Mutating a minibinder against an antibiotic biosynthesis monooxygenase

The target was the antibiotic biosynthesis monooxygenase from Ilumatobacter sp.

Target sequence: MSKISLIAKITAADGKSTDLRDALGRLVAAADEEDGLEVYSAHAANDEPGTFYFFELYRDGDALSTHGQSEAMKAAMAAVGECLGGAPELTMMTPVVAKGLDL

Starting binder sequence: SEEEEEEKELRRIEAKAALRRILMMMGYYDGNDEYIDLEDQVDPDYEFPEDMPEEAKKIVEEVREKYLLQ

Backbone model:
């Protein structure tokens, strides 16, 4: 079974970039409860202030389906939501090759 | 074919995962399927209830178009 990867683009509302950055830390901490979520990393877009990209790697479709169901993750997602300038944009992908990822 | 059915199921899983993330972060879904049932949202024959917020409807329509019509 192929693993699943995705990129999520997340943009802060005006004046909320620092708060969003802090809330992303809560997302990553909450992810520790999700065994099938293998990589969960946030990256600041150098050319787009207030914009962050998450790279995510899931063991399989079941891991993807269960993402976001723990109470810690729900709370972290709500905290992120308070800082957003708009809806997150997701791109679902299939991993092809990697260095540093266990495919 | 079996491959076509597996691809459709994966696209439905992806659509539901996107909806969960987006609707929760935008404040329209709290993880309780009583008010918004994600299975209904990926069903092309489902009609939106009158009291569903307009922004939530737009999110669902965009996800369907992106994930289920490609």

All structures here were computed, so every effect on binding is a prediction rather than a measurement.

The first mutant of the binder was R21→M + M26→A + G31→K. In the first helix, R21 formed a salt bridge with target E56, hydrogen-bonded to Y58 and H67, and touched L90. Binder M26 lay on target G86 and A87, while loop residue G31 grazed target K74. The mutant was inferior to the starting design by the score. M21 touched target H67 and L90 without any polar bonds, A26 had no lasting contact, and K31 still only grazed the target. Losing the charge pair probably mattered, although its cost was not isolated.

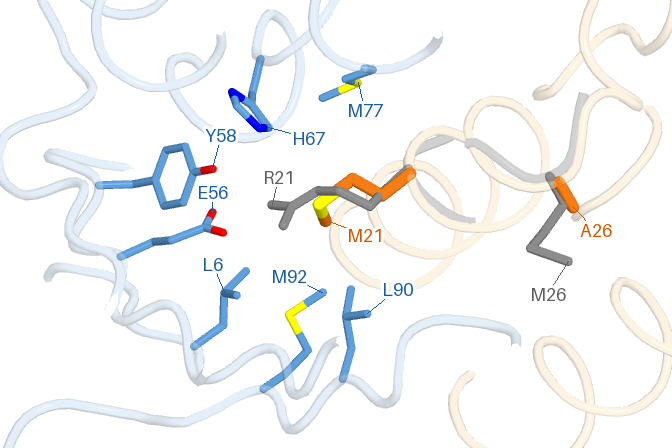
R21→M + M26→A near target E56, Y58 and H67, with old side chains gray, new ones orange and target residues blue. Only one of the repeated predictions is pictured each time, with dashes for its possible hydrogen bonds; a bond that most other predictions lack is treated as absent in the text.

In A17→I + R20→Y + M24→V, the alanine had touched target L64, the arginine G68 and Q69, and the methionine K74 and M77. The combination was predicted to be damaging. I17 reached target M92 and Y20 bonded to the target's G68 backbone, but V24 lost target K74 and R21 lost its bond to target H67. Valine may have been too short for position 24.

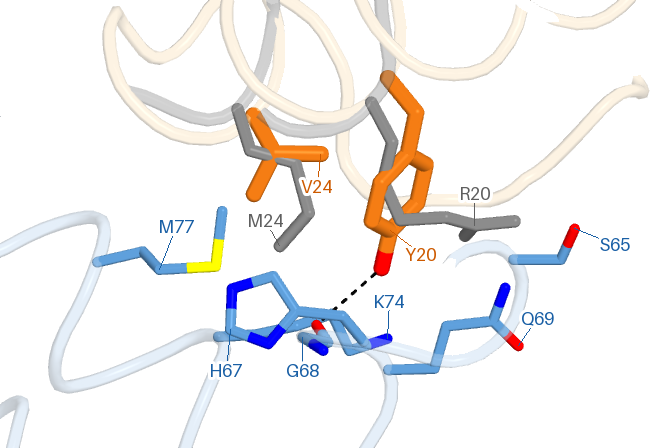
R20→Y + M24→V beside target G68, Q69, K74 and M77.

A17→W + A18→Y replaced one alanine resting on target L64 and another brushing L90 and M92. By the model, this mutant was far less likely to bind. It could not be placed reliably on the target, leaving no contacts to interpret. The paired aromatic rings may simply not have fitted.

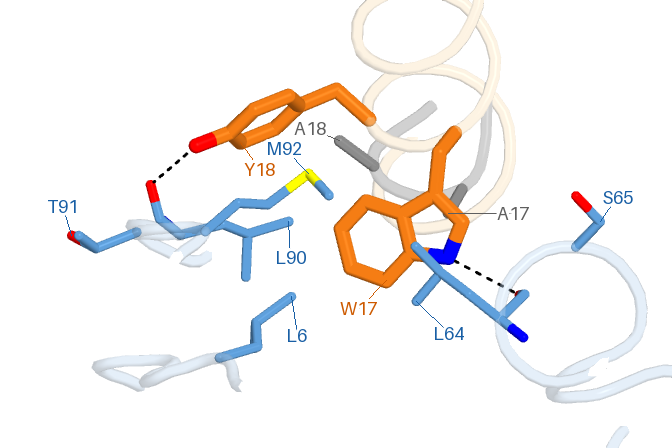
A17→W + A18→Y with target L64, L90 and M92.

Next came E14→Y + M24→L, where the glutamate had touched target M92 and the methionine K74 and M77. The pair was predicted to be advantageous, and the mutant became the best design so far. Both positions kept their partners, while Y14 added target I4 and L64 and L24 added target A78. Fuller coverage of nonpolar surface was a likely reason, though neither mutation was tested alone.

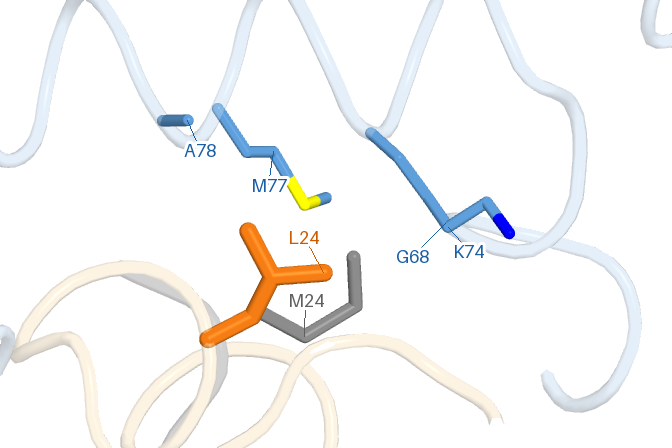
M24→L against target K74, M77 and A78.

On that background, I13→L + Y14→M + L24→M changed an isoleucine touching target G61 and L64, along with the newly installed tyrosine and leucine. The result was inferior by the score. L13 kept the same partners, but M14 lost target I4 and L64, and M24 lost target A78. Giving up the recently gained packing probably explained the decline.

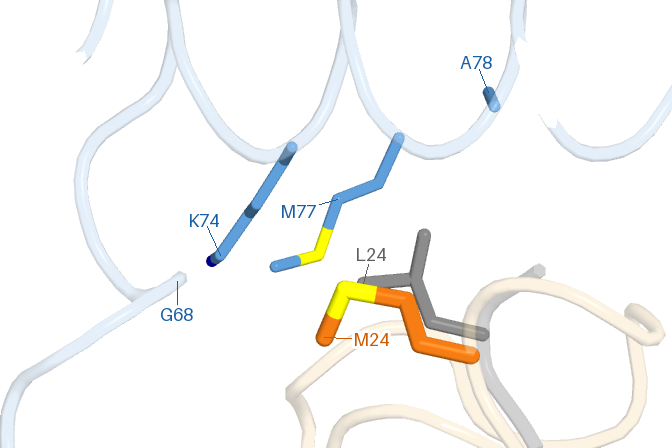
L24→M beside target K74, M77 and A78.

A18→L + L24→Y + M26→R altered residues that respectively skimmed target L90 and M92, covered K74, M77 and A78, and lay on G86 and A87. It was predicted to be severely damaging. L18 settled onto target L90 and M92, Y24 bonded to the target's K74 backbone, and R26 added target P88. However, binder I13 and R20 lost contacts, suggesting that the larger side chains had shifted the helix.

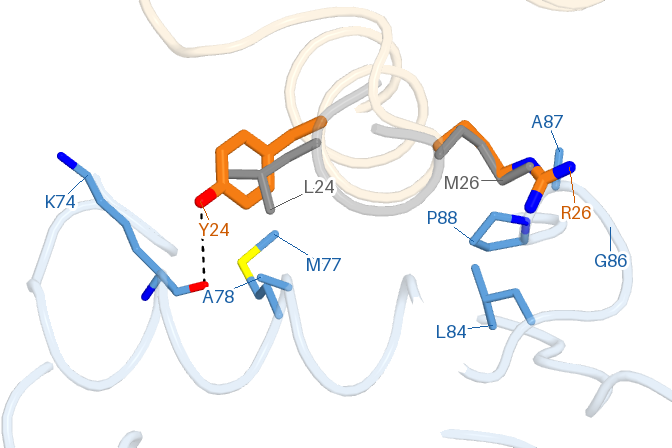
L24→Y + M26→R near target K74, M77, G86 and P88.

A18→V + L24→N + Y67→S changed the same alanine and leucine, plus a third-helix tyrosine resting on target M92. This mutant was far inferior by the score. V18 met target L90 and M92, but neither N24 nor S67 held a stable contact, and binder I13 again came away. Small polar side chains were probably poor partners for the target's methionines.

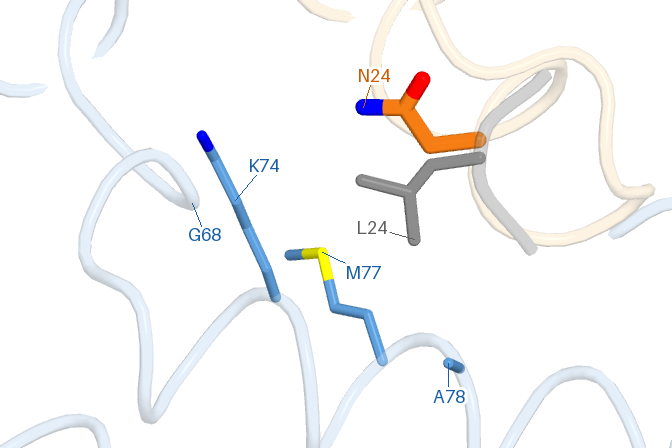
L24→N with target K74, M77 and A78.

In A18→E + I36→E, the alanine had lightly touched target L90 and M92, while the loop isoleucine had no regular target partner. The pair was predicted to be tolerated, making little difference, and was not kept. E18 leaned on target L90, a gain perhaps offset by lost packing at binder R21, L24 and M25.

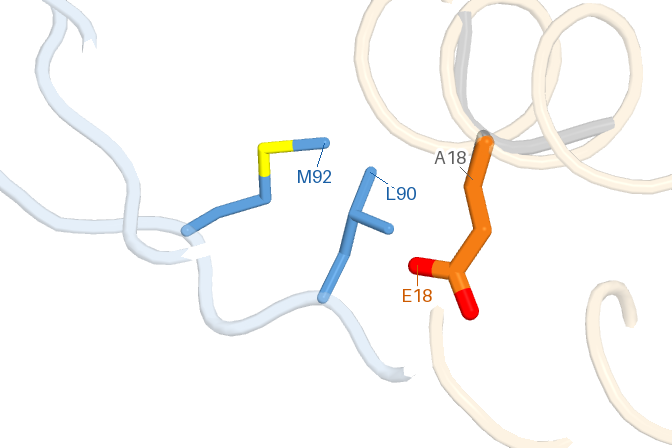
A18→E beside target L90 and M92.

L24→Y + M25→L replaced the leucine on target K74, M77 and A78 and a methionine nestled among M77, V80, L84 and P88. Binding was less likely, by the model. Y24 again bonded to the target's K74 backbone but lost A78, and L25 fell short of target P88. The new hydrogen bond apparently did not repay the reduced nonpolar packing.

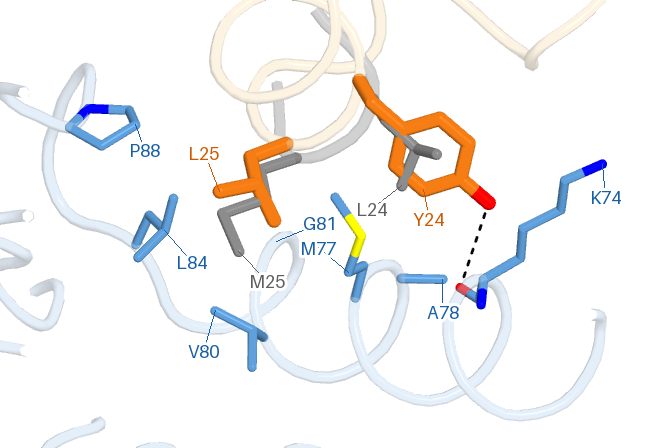
L24→Y + M25→L among target K74, M77, V80, L84 and P88.

Before R21→Q + D30→L, the arginine bonded to target E56 and Y58 and touched M77 and L90, while the loop aspartate grazed K74. These mutations were predicted to be damaging. Q21 retained only target L90, and L30 found no steady partner. Glutamine is shorter than arginine and uncharged, so the missing salt bridge was a plausible cause.

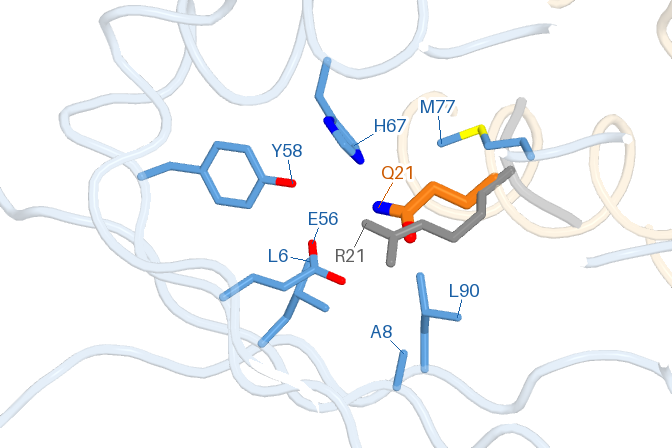
R21→Q near target E56, Y58 and L90.

R21→Y + M25→F + P44→G changed that arginine, the methionine among target M77, V80, L84 and P88, and a loop proline with no lasting target contact. The mutant was much less likely to bind, by the model. Y21 hydrogen-bonded to target E56 and F25 added target L27, but the salt bridge disappeared and binder I13 and Y14 left target L64. The rings may have displaced the helix, and glycine may have loosened the loop.

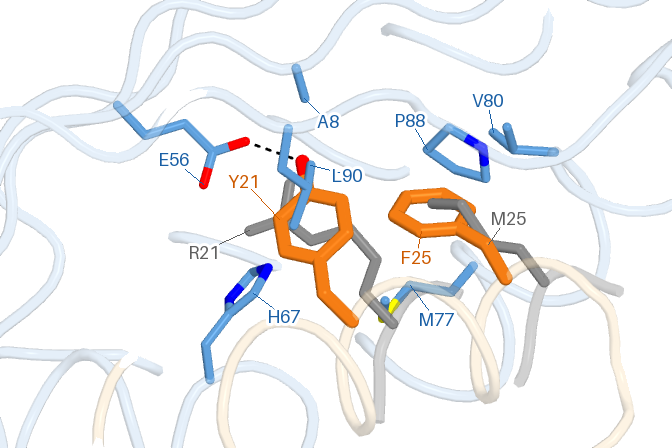
R21→Y + M25→F with target E56, H67, M77 and V80.

In K16→V + A18→E + Y35→E, only the alanine had even a light contact, with target L90 and M92. This mutant was superior by the score, and all three mutations joined Y14 and L24 in the best design so far. E18 rested on target L90, L24 traded target A78 for G68, and V16 and E35 made no steady target contact. The contacts did not explain the gain. Because A18→E had earlier been part of a neutral pair, effects on the binder's own fold or charge may have contributed.

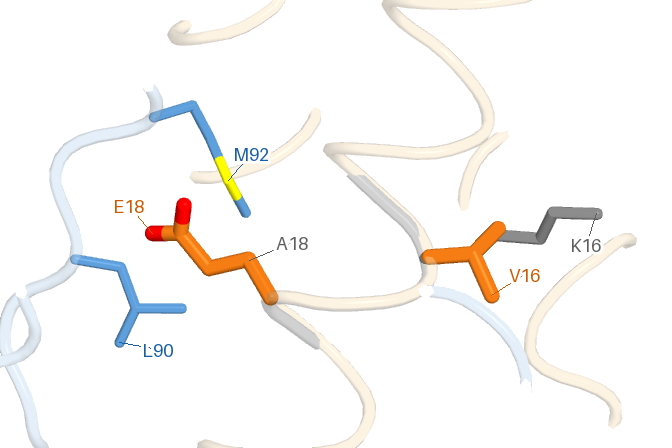
K16→V + A18→E with target L90 and M92.

A17→V + R21→K then replaced the alanine on target L64 and the arginine engaging E56, Y58 and L90. It was predicted to be damaging. V17 stayed on target L64, while K21 kept the salt bridge but hydrogen-bonded to target H67 instead of Y58. Positive charge alone may not substitute for arginine's broad, flat end group, though the valine could also have been responsible.

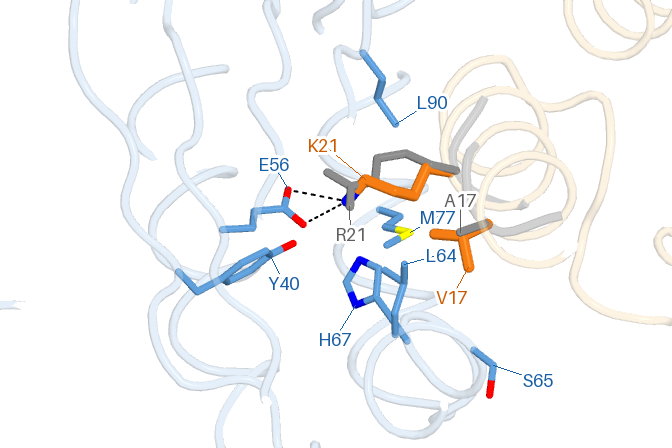
A17→V + R21→K near target E56, L64 and H67.

R20→N + R21→N + L24→V shortened the arginine on target G68 and Q69, the arginine paired with E56, and the leucine on G68, K74 and M77. By the score, it was greatly inferior. N20 only brushed the target, N21 touched target M77 and L90 without polar bonds, and V24 kept only target M77. These side chains probably lacked the necessary reach.

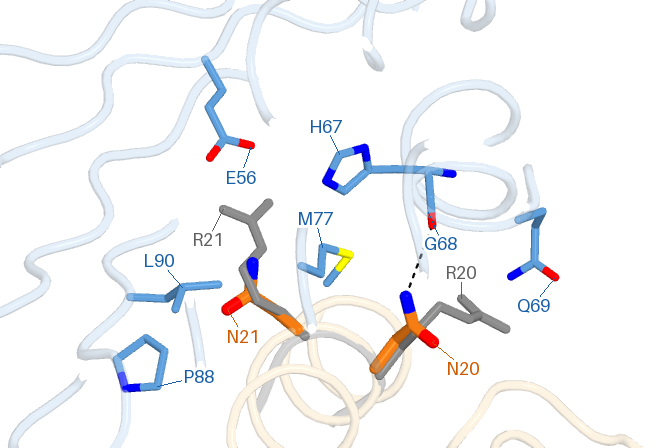
R20→N + R21→N beside target E56, G68, Q69 and L90.

With E18→D + R21→V + L24→R, the glutamate on target L90 changed alongside the same salt-bridging arginine and leucine. The model made binding far less likely. D18 kept target L90, V21 touched target P88 and L90, and R24 bonded to the target's G68 backbone. Likely costs were depriving target E56 of its partner and placing a positive charge beside target K74.

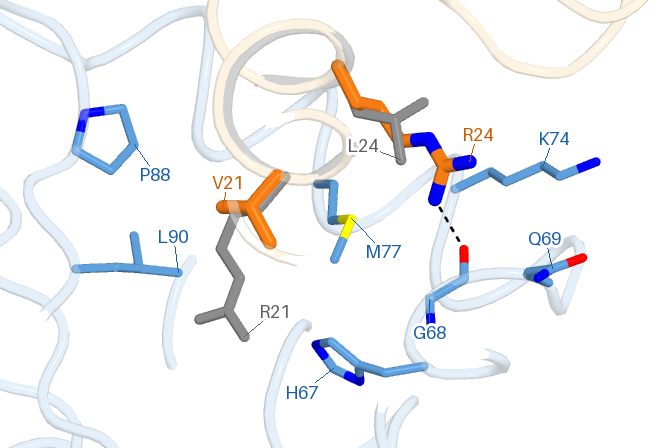
R21→V + L24→R near target G68, K74, P88 and L90.

E18→Y + R21→K + I22→V altered the residues that met target L90, E56 and P88, respectively. The set was predicted to be strongly damaging. Y18 bonded to the target's L90 backbone and reached M92, K21 kept the salt bridge without the bond to target Y58, and V22 stayed on target P88. Binder L24 and M25 both lost packing, so local gains may have disturbed the fit farther along.

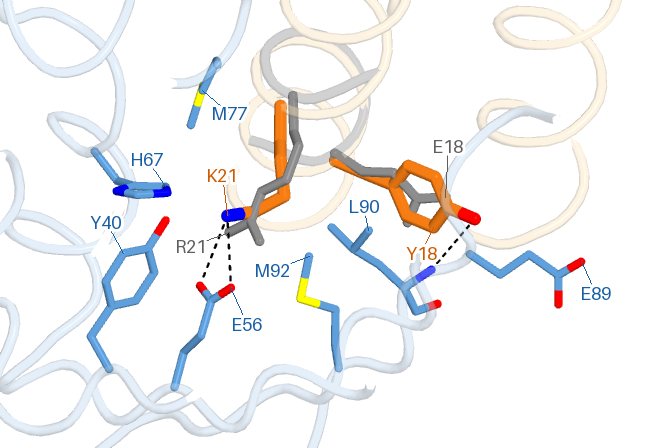
E18→Y + R21→K with target E56, H67, L90 and M92.

In E18→F + R20→K, the glutamate had touched target L90 and the arginine G68 and Q69. The mutant proved far inferior by the score. F18 spread over target L6, L90 and M92, while K20 left the arginine's partners for the target's S65 backbone. Binder L24 and M25 again lost contacts, consistent with a bulky residue at 18 changing how the helix sat.

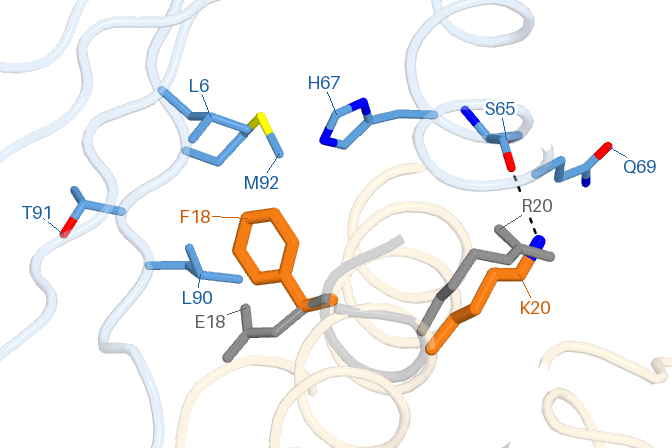
E18→F + R20→K near target L6, S65, L90 and M92.

Y14→F + A17→I + D30→E changed the tyrosine on target I4, L64 and M92, the alanine on L64, and the aspartate grazing K74. It was much less likely to bind, by the model. F14 kept only target M92, I17 covered target L64 and M92, and E30 remained marginal. Binder R20 and I22 also lost packing. Crowding by isoleucine or loss of the tyrosine hydroxyl could have been responsible.

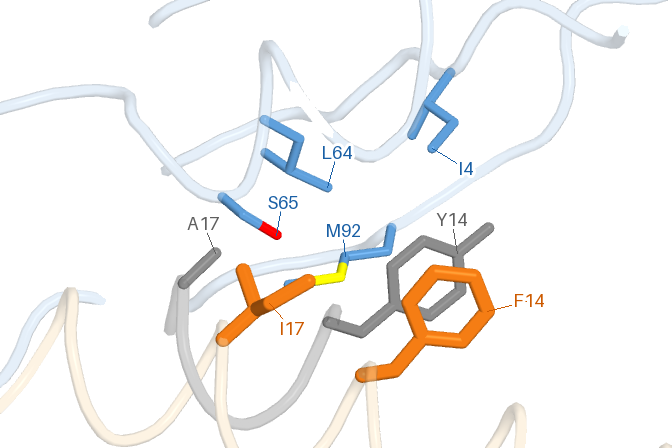
Y14→F + A17→I beside target I4, L64 and M92.

L24→I + G31→A replaced the leucine on target G68, K74 and M77 and the glycine skimming K74. The pair was predicted to be damaging. A31 made firmer contact with target K74, but I24 retained only target M77, and R21 lost its bond to target Y58. Like valine, isoleucine branches close to the backbone, a shape that seemed to suit this position poorly.

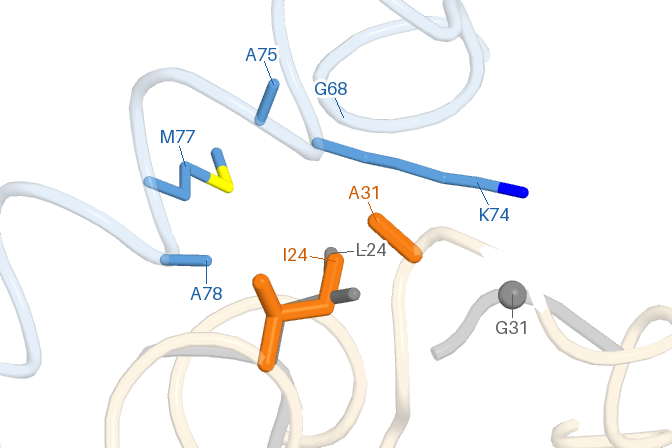
L24→I + G31→A near target G68, K74 and M77.

The best design overall carried E14→Y + K16→V + A18→E + M24→L + Y35→E. It was far superior to the starting design by the score, and its interface was predicted with confidence.

Final binder sequence: SEEEEEEKELRRIYAVAELRRILLMMGYYDGNDEEIDLEDQVDPDYEFPEDMPEEAKKIVEEVREKYLLQ

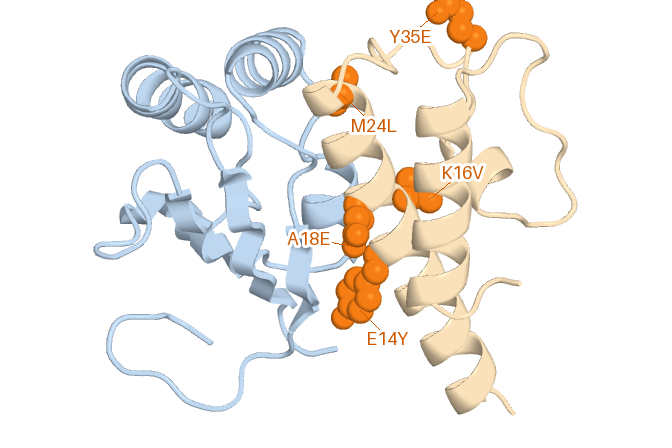
The final complex, with the target pale blue, the binder pale orange and the side chains that differ from the start as orange spheres.

The predictions favored an interface carried by the binder's first helix, with arginine at 21 pairing with target E56 and hydrogen-bonding to Y58. Every mutant that replaced it fared worse, even with lysine, although each also carried other mutations. Around it, they favored tyrosine at 14 over target I4, L64 and M92, leucine at 24 against target G68, K74 and M77, and flexible methionine at 25 among target M77, V80, L84 and P88. Binder R20 lay along target G68 and Q69, while binder I13, I22 and M26, with K66 and Y67 from the third helix, supplied supporting contacts.

They also favored keeping alanine at binder position 17 and glutamate or alanine at 18. Judging from combined mutations, the things to avoid were bulkier hydrophobic residues at those positions, loss of either interface arginine, and polar, aromatic or beta-branched side chains at 24. Extra contacts often came with losses elsewhere, so the predictions favored side chains that added packing while preserving the salt bridge and the fit of the whole helix.